The target surface under this binder is mixed: one target helix offers positive charge alongside leucines, the neighbouring strands offer a greasy face, and the loops at the edge add an arginine and an exposed tryptophan. It belongs to an N4 Gp49/Sf6 Gp66 family protein from Planifilum fimeticola, and the sequence shown may be only one domain of it. The structures here are computed models, and every effect on binding is likewise a calculated score, not a laboratory measurement.

Target sequence: MDWKTILEENPEFAEHFDKVEFRKMGERTTVCLVTLKNGFEIIGFSAVWDLSLYDKEKGRYWAFKRAAEKLPLLKEKGYVD

Starting binder: SYLESLEEEEKELKALLEENKDKPKIAELISELIEEVRIEKELVREAEKASGEEAAKILSEKIMKIELRQVEIRISIIEERNQ

In silico complex, binder last:
């Protein structure tokens, strides 16, 4: 699972995103910070309940997905174009 | 969708609560997490009705805070399970 697949499947997201950053917190949590071109910042996170299930790529995918899911609402409200 | 993802998470957490109902400290933490997710769903519904600027404030201020709190609760559940 690659978080960039979400951008390929939703190209309208890419036109609004300026920067995507990831941070591992502890042994099993991934936090994603998405900065939009207009300066707005949104976050997403993911964590596994069982440490044996931790995977860097999956953690980034779900954290980014959680952040990216907020963009359609911002678009609907006219905050981004 | 954002709301659908939160509803799925809430469902997963309720199943987790049932699996841990015999462990009072863990069950209390899972119940707190479920409540925070429920509140996040309400904030999303509020943002859906708000003006664009107000919706952005809800997403950047209120939801960011509540999600960071959810991360803290998840860490506490994991620490309690490891004792």
């Amino acid at each position: 699972m690659d978080w960039k697949t979400i951008l390929e499947e939703n190209p309208e997201f890419a036109e609004h995103f300026d920067k995507v950053e990831f941070r591992k917190m502890g042994e099993r949590t991934t936090v994603c910070l998405v900065t939009l071109k207009n300066g707005f910042e949104i976050i997403g996170f993911s964590a596994v309940w069982d440490l044996s299930l931790y995977d860097k790529e999956k953690g980034r995918y779900w954290a980014f997905k959680r952040a990216a899911e907020k963009l359609p609402l911002l678009k609907e409200k006219g905050y981004v174009d | 969708s954002y709301l659908e993802s939160l509803e799925e998470e809430e469902k997963e957490l309720k199943a987790l609560l049932e699996e841990n109902k015999d462990k009072p400290k863990i069950a209390e933490l899972i119940s707190e997490l479920i409540e925070e997710v429920r509140i996040e769903k309400e904030l999303v519904r509020e943002a859906e009705k708000a003006s664009g600027e107000e919706a952005a404030k809800i997403l950047s201020e209120k939801i960011m805070k509540i999600e960071l709190r959810q991360v803290e609760i998840r860490i506490s559940i994991i620490e309690e399970r490891n004792q």

On the target, the helix contributes Arg66, Glu69, Lys70, Leu73, Leu74 and Lys77; the strands contribute Phe40, Ile43 and Phe45 among others; Arg28 and Trp49 sit in loops. The binder is a three-helix minibinder. Its third helix does most of the work, with Leu59 against the target's leucines and Glu67 facing Arg66 and Lys70. Each round tests its replacements on the best design so far, called the parent sequence.

## Round 1: p.Arg81Lys

Shown here is this binder carrying p.Arg81Lys, which is predicted to match the parent sequence in binding the target. Binder residue 81 is near the end of helix 3. Its arginine only grazes the target's Trp49, and the lysine makes no lasting contact at all. The swap keeps the positive charge and gives up little, which probably explains the level result. The parent sequence stays as it is.

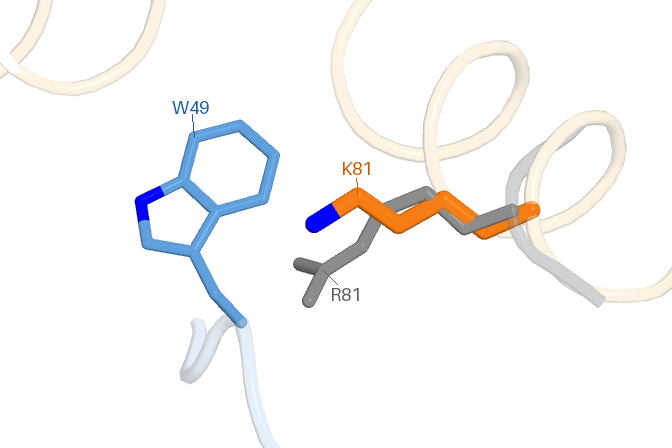
Close-up of p.Arg81Lys beside the target's Trp49, with the old side chain gray, the new one orange and the target's residue blue. Each close-up shows one of several predicted models, with close polar atoms joined by dashes; a bond that most other predictions lack is treated as absent in the text.

## Round 2: p.Glu67Phe

Our model estimates that p.Glu67Phe greatly diminishes binding. Binder Glu67, midway along helix 3, lies against the target's Ile43 and Phe45 and forms salt bridges with Arg66 and Lys70. With phenylalanine, the model no longer places the binder reliably, so there are no new contacts to interpret. A likely reason is charge: an aromatic ring cannot pair with two positive residues. The parent sequence is kept.

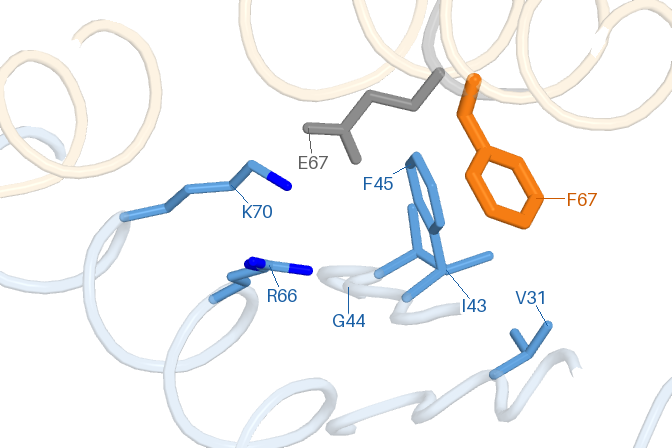
Close-up of p.Glu67Phe with the target's Val31, Ile43, Gly44, Phe45, Arg66 and Lys70.

## Round 3: p.Ala50Glu

Should p.Ala50Glu be made, recognition of the target is predicted to continue essentially unaltered. Residue 50 is in the loop between the binder's helices 2 and 3, where its backbone hydrogen-bonds to the target's Lys77. That bond survives, presumably because the replacement changes only the side chain. Elsewhere, Glu40 and Glu67 lose their salt bridges with Arg66, and Leu68 leaves Ile43, yet the prediction hardly moves. The parent sequence is unchanged.

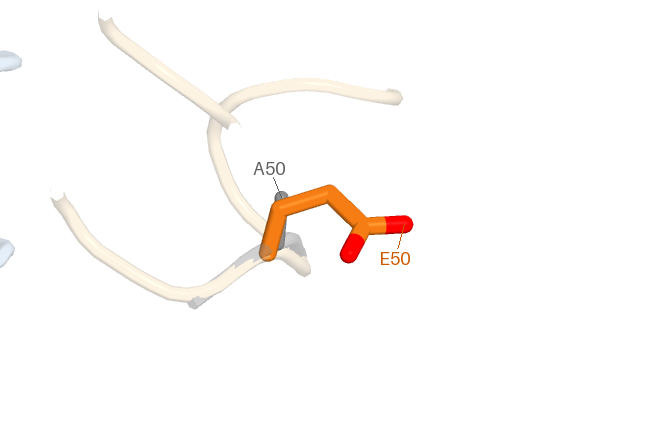
Close-up of p.Ala50Glu, where no target residue is close enough to be drawn.

## Round 4: p.Ile78Gln

For the variant p.Ile78Gln, the predicted outcome is a binder likely much tighter than the parent sequence. Binder Ile78, late in helix 3, lies against the target's Arg28 and Trp49. Glutamine keeps the arginine and releases the tryptophan. Nearby, the Arg81 side chain now hydrogen-bonds to the backbone of Trp49, despite sitting close to the like-charged Arg28, while Leu33 and Arg74 withdraw from Trp49. Leu59 shifts from Leu73 towards Phe40. A polar side chain probably suits the charged Arg28 better than a greasy one does. Gln78 is carried forward in the new parent sequence.

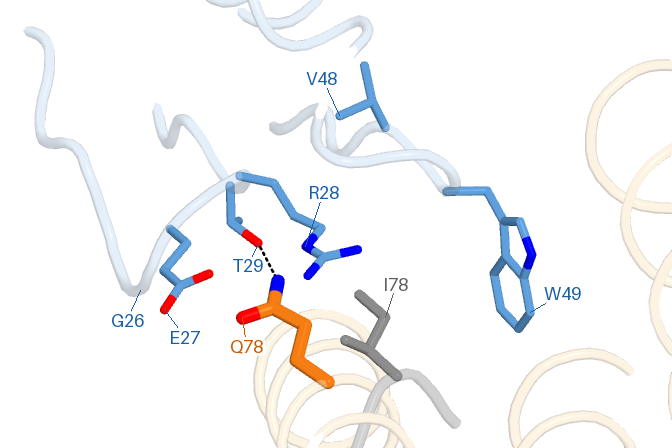
Close-up of p.Ile78Gln with the target's Gly26, Glu27, Arg28, Thr29, Val48 and Trp49.

## Round 5: p.Ser5Pro

It is p.Ser5Pro that is being evaluated, and the resulting binder is predicted to be a much looser binder of the target than the parent sequence. Binder Ser5, in helix 1, hydrogen-bonds to the target's Glu69; proline merely sits near it. Gln70 also loses its hydrogen bond to Arg66, although Glu67 gains contact with Ile43. The proline side chain has no polar group to replace the serine hydroxyl, which likely accounts for part of the loss. Ser5 remains in the parent sequence.

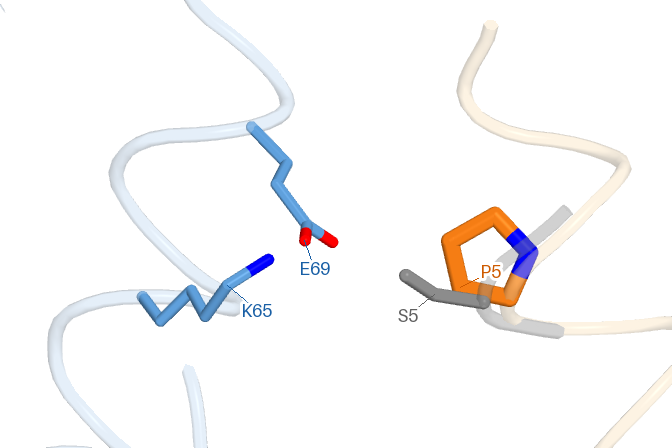
Close-up of p.Ser5Pro with the target's Lys65 and Glu69.

## Round 6: p.Ile63Asn

With p.Ile63Asn in place, the binder is predicted to underperform the parent sequence by a clear margin. Binder Ile63, in helix 3, is only marginally in contact with the target's Lys70, and asparagine loses even that. Leu59 gives up Phe40 and Lys70 but reaches Leu73, which Glu48 also meets; Glu67 gains Ile43. Exchanging a greasy side chain for a polar one may be what hurts, but the contacts at the target do not settle it. The parent sequence stands.

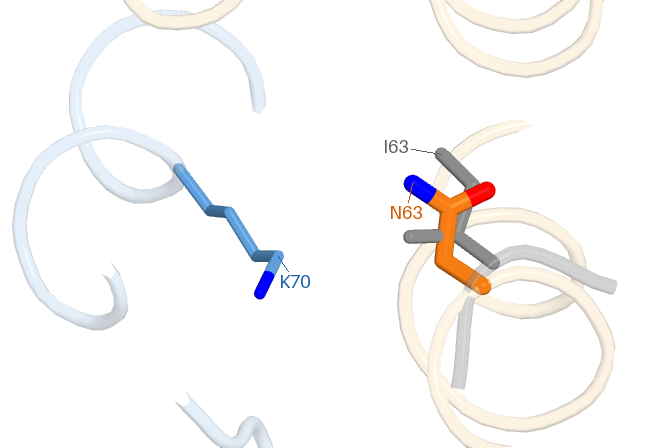
Close-up of p.Ile63Asn with the target's Lys70.

## Round 7: p.Leu16Phe, p.Ala47Val and p.Met64Ile

Shown here is this binder carrying p.Leu16Phe, p.Ala47Val and p.Met64Ile, which is predicted to underperform the parent sequence by a wide margin in binding the target. Phe16, in helix 1, stays against the target's Trp49 as leucine did. Val47, in helix 2, gains a firm contact with Leu73. Ile64, in helix 3, keeps Ile43 but loses Glu41, perhaps because its side chain is shorter than methionine's. Leu59 also leaves Lys70. The three replacements come together, so the loss cannot be assigned to any one of them, and none is carried forward.

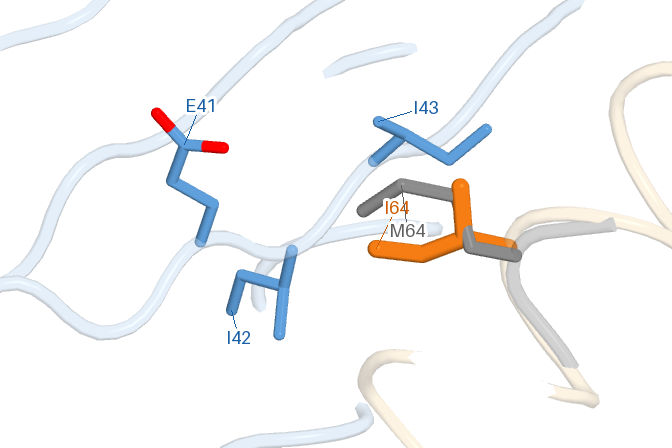
Close-up of p.Met64Ile with the target's Glu41, Ile42 and Ile43.

## Round 8: p.Gly52Tyr

Our model estimates that p.Gly52Tyr greatly diminishes binding. Binder Gly52, at the start of helix 3, comes just within reach of the target's Lys77 and Tyr79. Tyrosine settles against Lys77, and Leu59 trades Lys70 for Leu73. These contacts offer no obvious explanation for so large a drop; the sheer size of the new side chain is one possibility. Gly52 stays in the parent sequence.

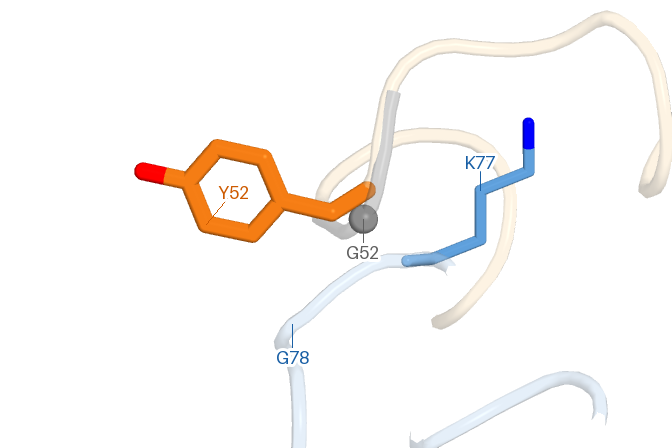
Close-up of p.Gly52Tyr with the target's Lys77 and Gly78.

## Round 9: p.Tyr2Ile, p.Lys49Glu and p.Glu67Ala

Should p.Tyr2Ile, p.Lys49Glu and p.Glu67Ala be made together, recognition of the target is predicted to deteriorate sharply. In helix 1, Ile2 holds the target's Lys70 and adds Glu69. In helix 2, residue 49 stays at the fringe of Lys77 with either side chain. In helix 3, Ala67 still meets Phe45 but loses the salt bridges with Arg66 and Lys70, as an uncharged side chain must. Glu40 loses Arg66 as well. The missing charge is a plausible contributor, though this trio cannot isolate it. The parent sequence is retained.

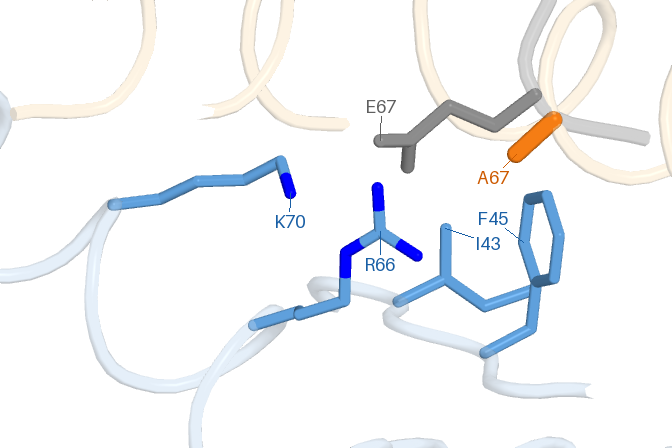
Close-up of p.Glu67Ala with the target's Ile43, Phe45, Arg66 and Lys70.

## Round 10: p.Ala56Ser

For the variant p.Ala56Ser, the predicted outcome is a binder likely much looser than the parent sequence. Binder Ala56, early in helix 3, touches the target's Phe40 and Tyr79. Serine keeps the tyrosine but loses the phenylalanine, while Leu59 exchanges Lys70 for Leu73. Serine is close to alanine in size, so its polarity beside a greasy ring is the likelier problem. Ala56 remains.

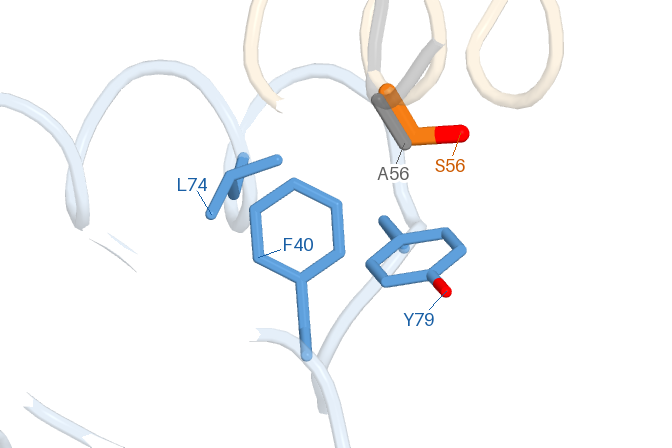
Close-up of p.Ala56Ser with the target's Phe40, Leu74 and Tyr79.

## Round 11: p.Leu59Arg

It is p.Leu59Arg that is being evaluated, and the resulting binder is predicted to be a much looser binder of the target than the parent sequence. Binder Leu59, in helix 3, lies against the target's Phe40, Lys70 and Leu74. With arginine there, the model finds no arrangement it can trust, so the new contacts cannot be read. A positive charge is probably unwelcome where the neighbours are greasy or, like Lys70, already positive. The parent sequence keeps Leu59.

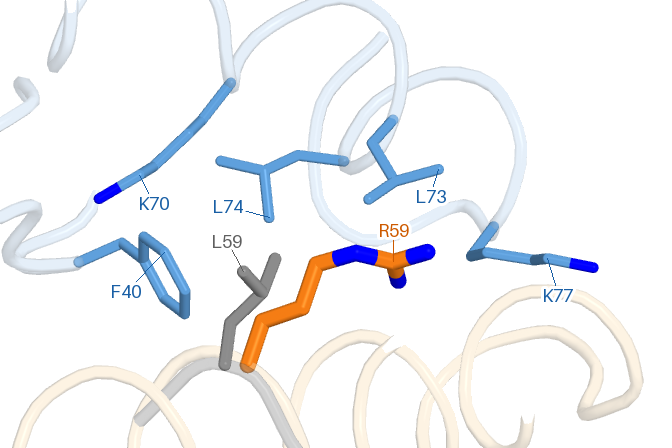
Close-up of p.Leu59Arg with the target's Phe40, Lys70, Leu73, Leu74 and Lys77.

## Round 12: p.Ala56Met

With p.Ala56Met in place, the binder is predicted to underperform the parent sequence by a wide margin. Methionine at this helix 3 position retains the target's Phe40 and Tyr79 and adds Leu74. Binder Leu13 and Leu33 also gain Trp49, but Leu59 loses Phe40 and Lys70, and Arg81 leaves Trp49. The longer side chain may crowd its surroundings, although the contacts alone do not account for the size of the drop. Ala56 stays.

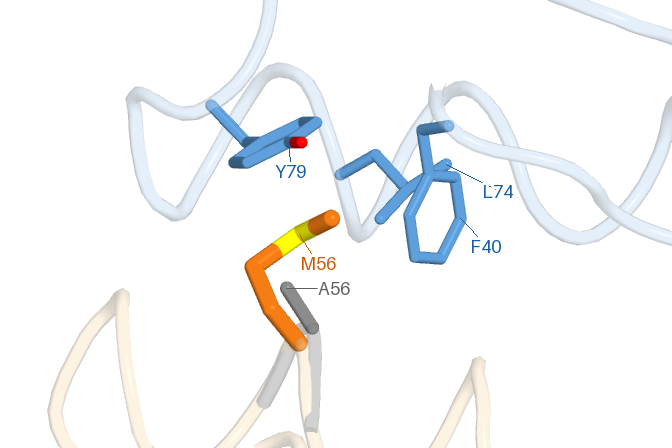
Close-up of p.Ala56Met with the target's Phe40, Leu74 and Tyr79.

## Round 13: p.Glu9Asp, p.Gly52Ala and p.Arg74His

Shown here is this binder carrying p.Glu9Asp, p.Gly52Ala and p.Arg74His, which is predicted to clearly outperform the parent sequence in binding the target. Asp9, in helix 1, preserves the salt bridge with the target's Arg66. Ala52, at the start of helix 3, makes firmer contact with Lys77. Further along that helix, His74 lies against Phe45 and Ala47, which arginine only skimmed; an aromatic ring plausibly suits Phe45. There are costs: Glu40, Glu67 and Gln70 all lose their polar links to Arg66. How much each replacement contributes is unresolved. All three join Gln78 in the new parent sequence.

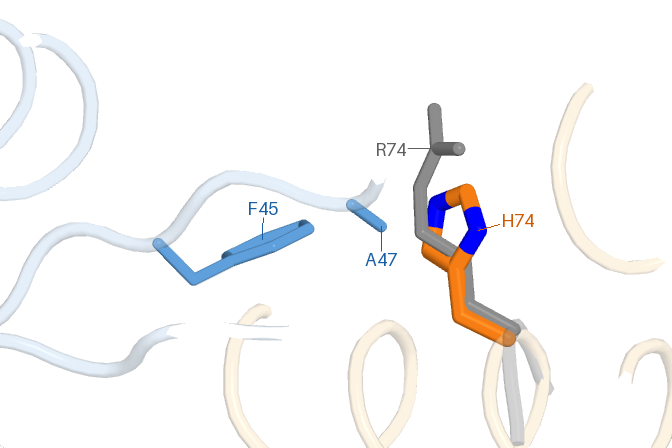
Close-up of p.Arg74His with the target's Phe45 and Ala47.

## Round 14: p.Ala56Ile

Our model estimates that p.Ala56Ile does not appreciably change binding. Isoleucine, like the helix 3 alanine it replaces, touches the target's Phe40 and Tyr79. Binder Leu59 loses its own contact with Phe40. The new side chain is larger but still greasy, which probably lets it keep its place between those two rings' surfaces. With no predicted gain, the parent sequence retains Ala56.

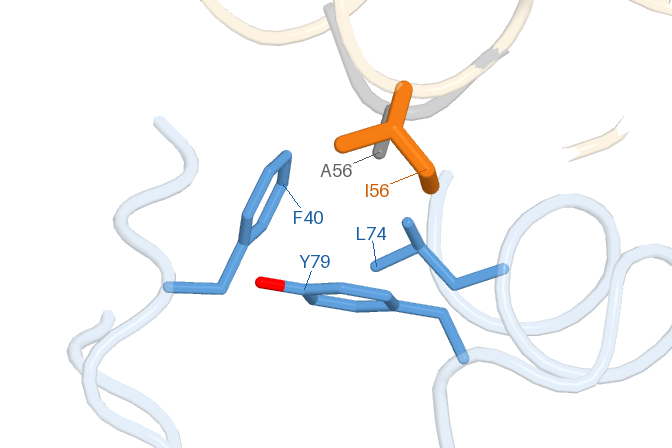
Close-up of p.Ala56Ile with the target's Phe40, Leu74 and Tyr79.

## Round 15: p.Ala47Trp

Should p.Ala47Trp be made, recognition of the target is predicted to deteriorate plainly. Binder Ala47, in helix 2, only brushes the target's Leu73 and Lys77. Tryptophan spreads over Lys70, Leu73 and Leu74, and its backbone hydrogen-bonds to Lys77. The Gln78 side chain also gains a hydrogen bond to the backbone of Glu27, while Leu59 leaves Leu73. More contact does not bring a better prediction here; bulk may be the cost, but the contacts do not show it. Ala47 stays.

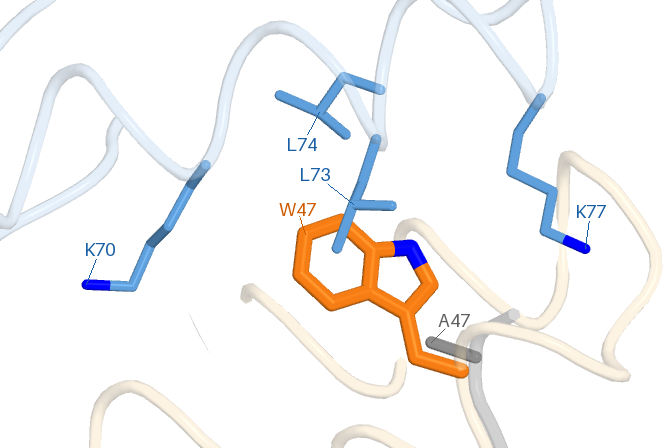
Close-up of p.Ala47Trp with the target's Lys70, Leu73, Leu74 and Lys77.

## Round 16: p.Glu67Phe, p.Glu72Ser and p.Ile77Leu

For the variant p.Glu67Phe, p.Glu72Ser and p.Ile77Leu, the predicted outcome is a binder likely much looser than the parent sequence. All three positions are in helix 3. This time the model does place Phe67, against the target's Val31, Ile43 and Phe45, but the salt bridge to Lys70 is gone. Residue 72 has no steady target contact before or after, and Leu77 stays on Trp49 as isoleucine did. Ser5 loses Arg66, and both Ala56 and Leu59 lose Phe40. Losing the negative charge at 67 is a reasonable suspect, but this combination cannot prove it. The parent sequence stands.

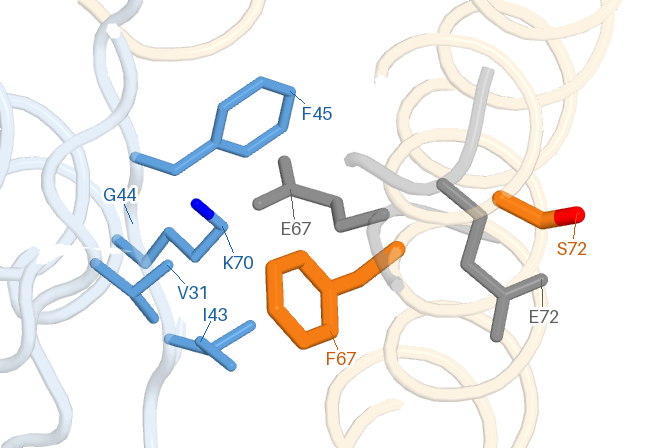
Close-up of p.Glu67Phe and p.Glu72Ser with the target's Val31, Ile43, Gly44, Phe45 and Lys70.

## Round 17: p.Glu67Phe

It is p.Glu67Phe that is being evaluated, now alone on the improved parent sequence, and the resulting binder is predicted to be a much looser binder of the target. Phe67 again meets the target's Val31, Ile43 and Phe45 and again forfeits the salt bridge to Lys70. Ser5 leaves Arg66, Leu59 leaves Phe40 and Met64 leaves Glu41. Greasy contact evidently does not make up for the lost charge pairing in the model. This replacement alone is enough for a large predicted loss, and Glu67 is kept.

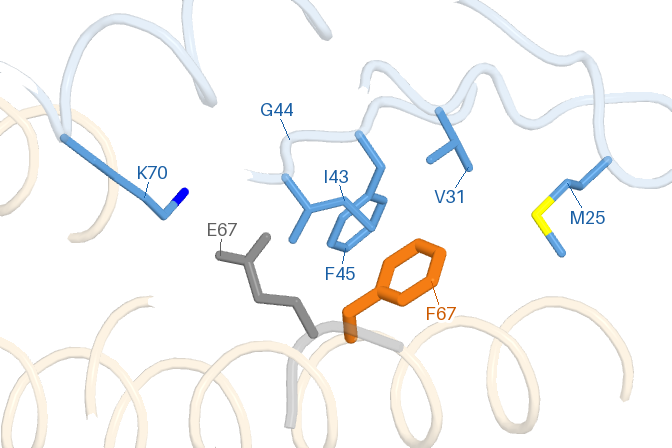
Close-up of p.Glu67Phe with the target's Met25, Val31, Ile43, Gly44, Phe45 and Lys70.

## The best design

The best design is the parent sequence left by round 13, carrying p.Glu9Asp, p.Gly52Ala, p.Arg74His and p.Ile78Gln. It is predicted to bind far more tightly than the starting binder.

Final binder: SYLESLEEDEKELKALLEENKDKPKIAELISELIEEVRIEKELVREAEKASAEEAAKILSEKIMKIELRQVEIHISIQEERNQ

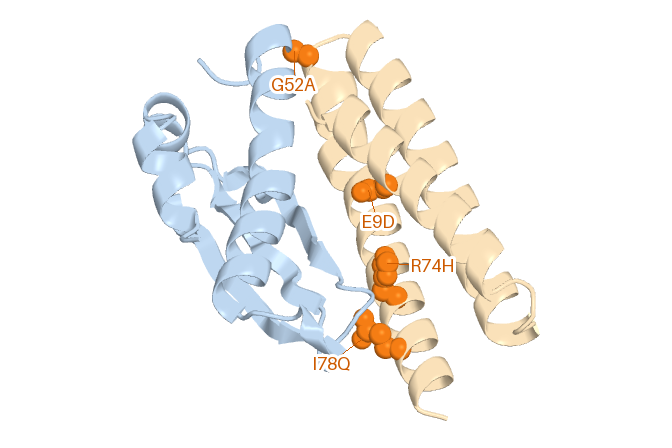
The whole final complex, target pale blue and binder pale orange, with the side chains that differ from the start as orange spheres.

## What this target wants from a binder

The predictions favor a third helix that is greasy at one end, negative in the middle and polar near the far end. Leu59 should stay greasy to cover Phe40, Leu73 and Leu74; arginine there fares badly. Position 56, facing Phe40 and Tyr79, accepts alanine or isoleucine but not serine or methionine, so neither greasiness nor size alone predicts what works.

Position 67 wants glutamate, which answers Lys70 while resting against Ile43 and Phe45. Phenylalanine fails there in both backgrounds tested, and alanine appears only within a losing trio. At position 78, beside Arg28, glutamine is strongly preferred to isoleucine. In helix 1, Ser5 is worth keeping for Glu69, and an acid at position 9 holds Arg66.

Histidine at 74 and alanine at 52 look favorable, but they were tested only together with Asp9. Tyrosine at 52 and tryptophan at 47 are best avoided, even though both add contacts, and so is asparagine at 63. Positions 50 and 81 tolerate the changes tried and offer little to gain from them. Above all, the predictions favor matching the target's charge and polarity over simply adding bulk.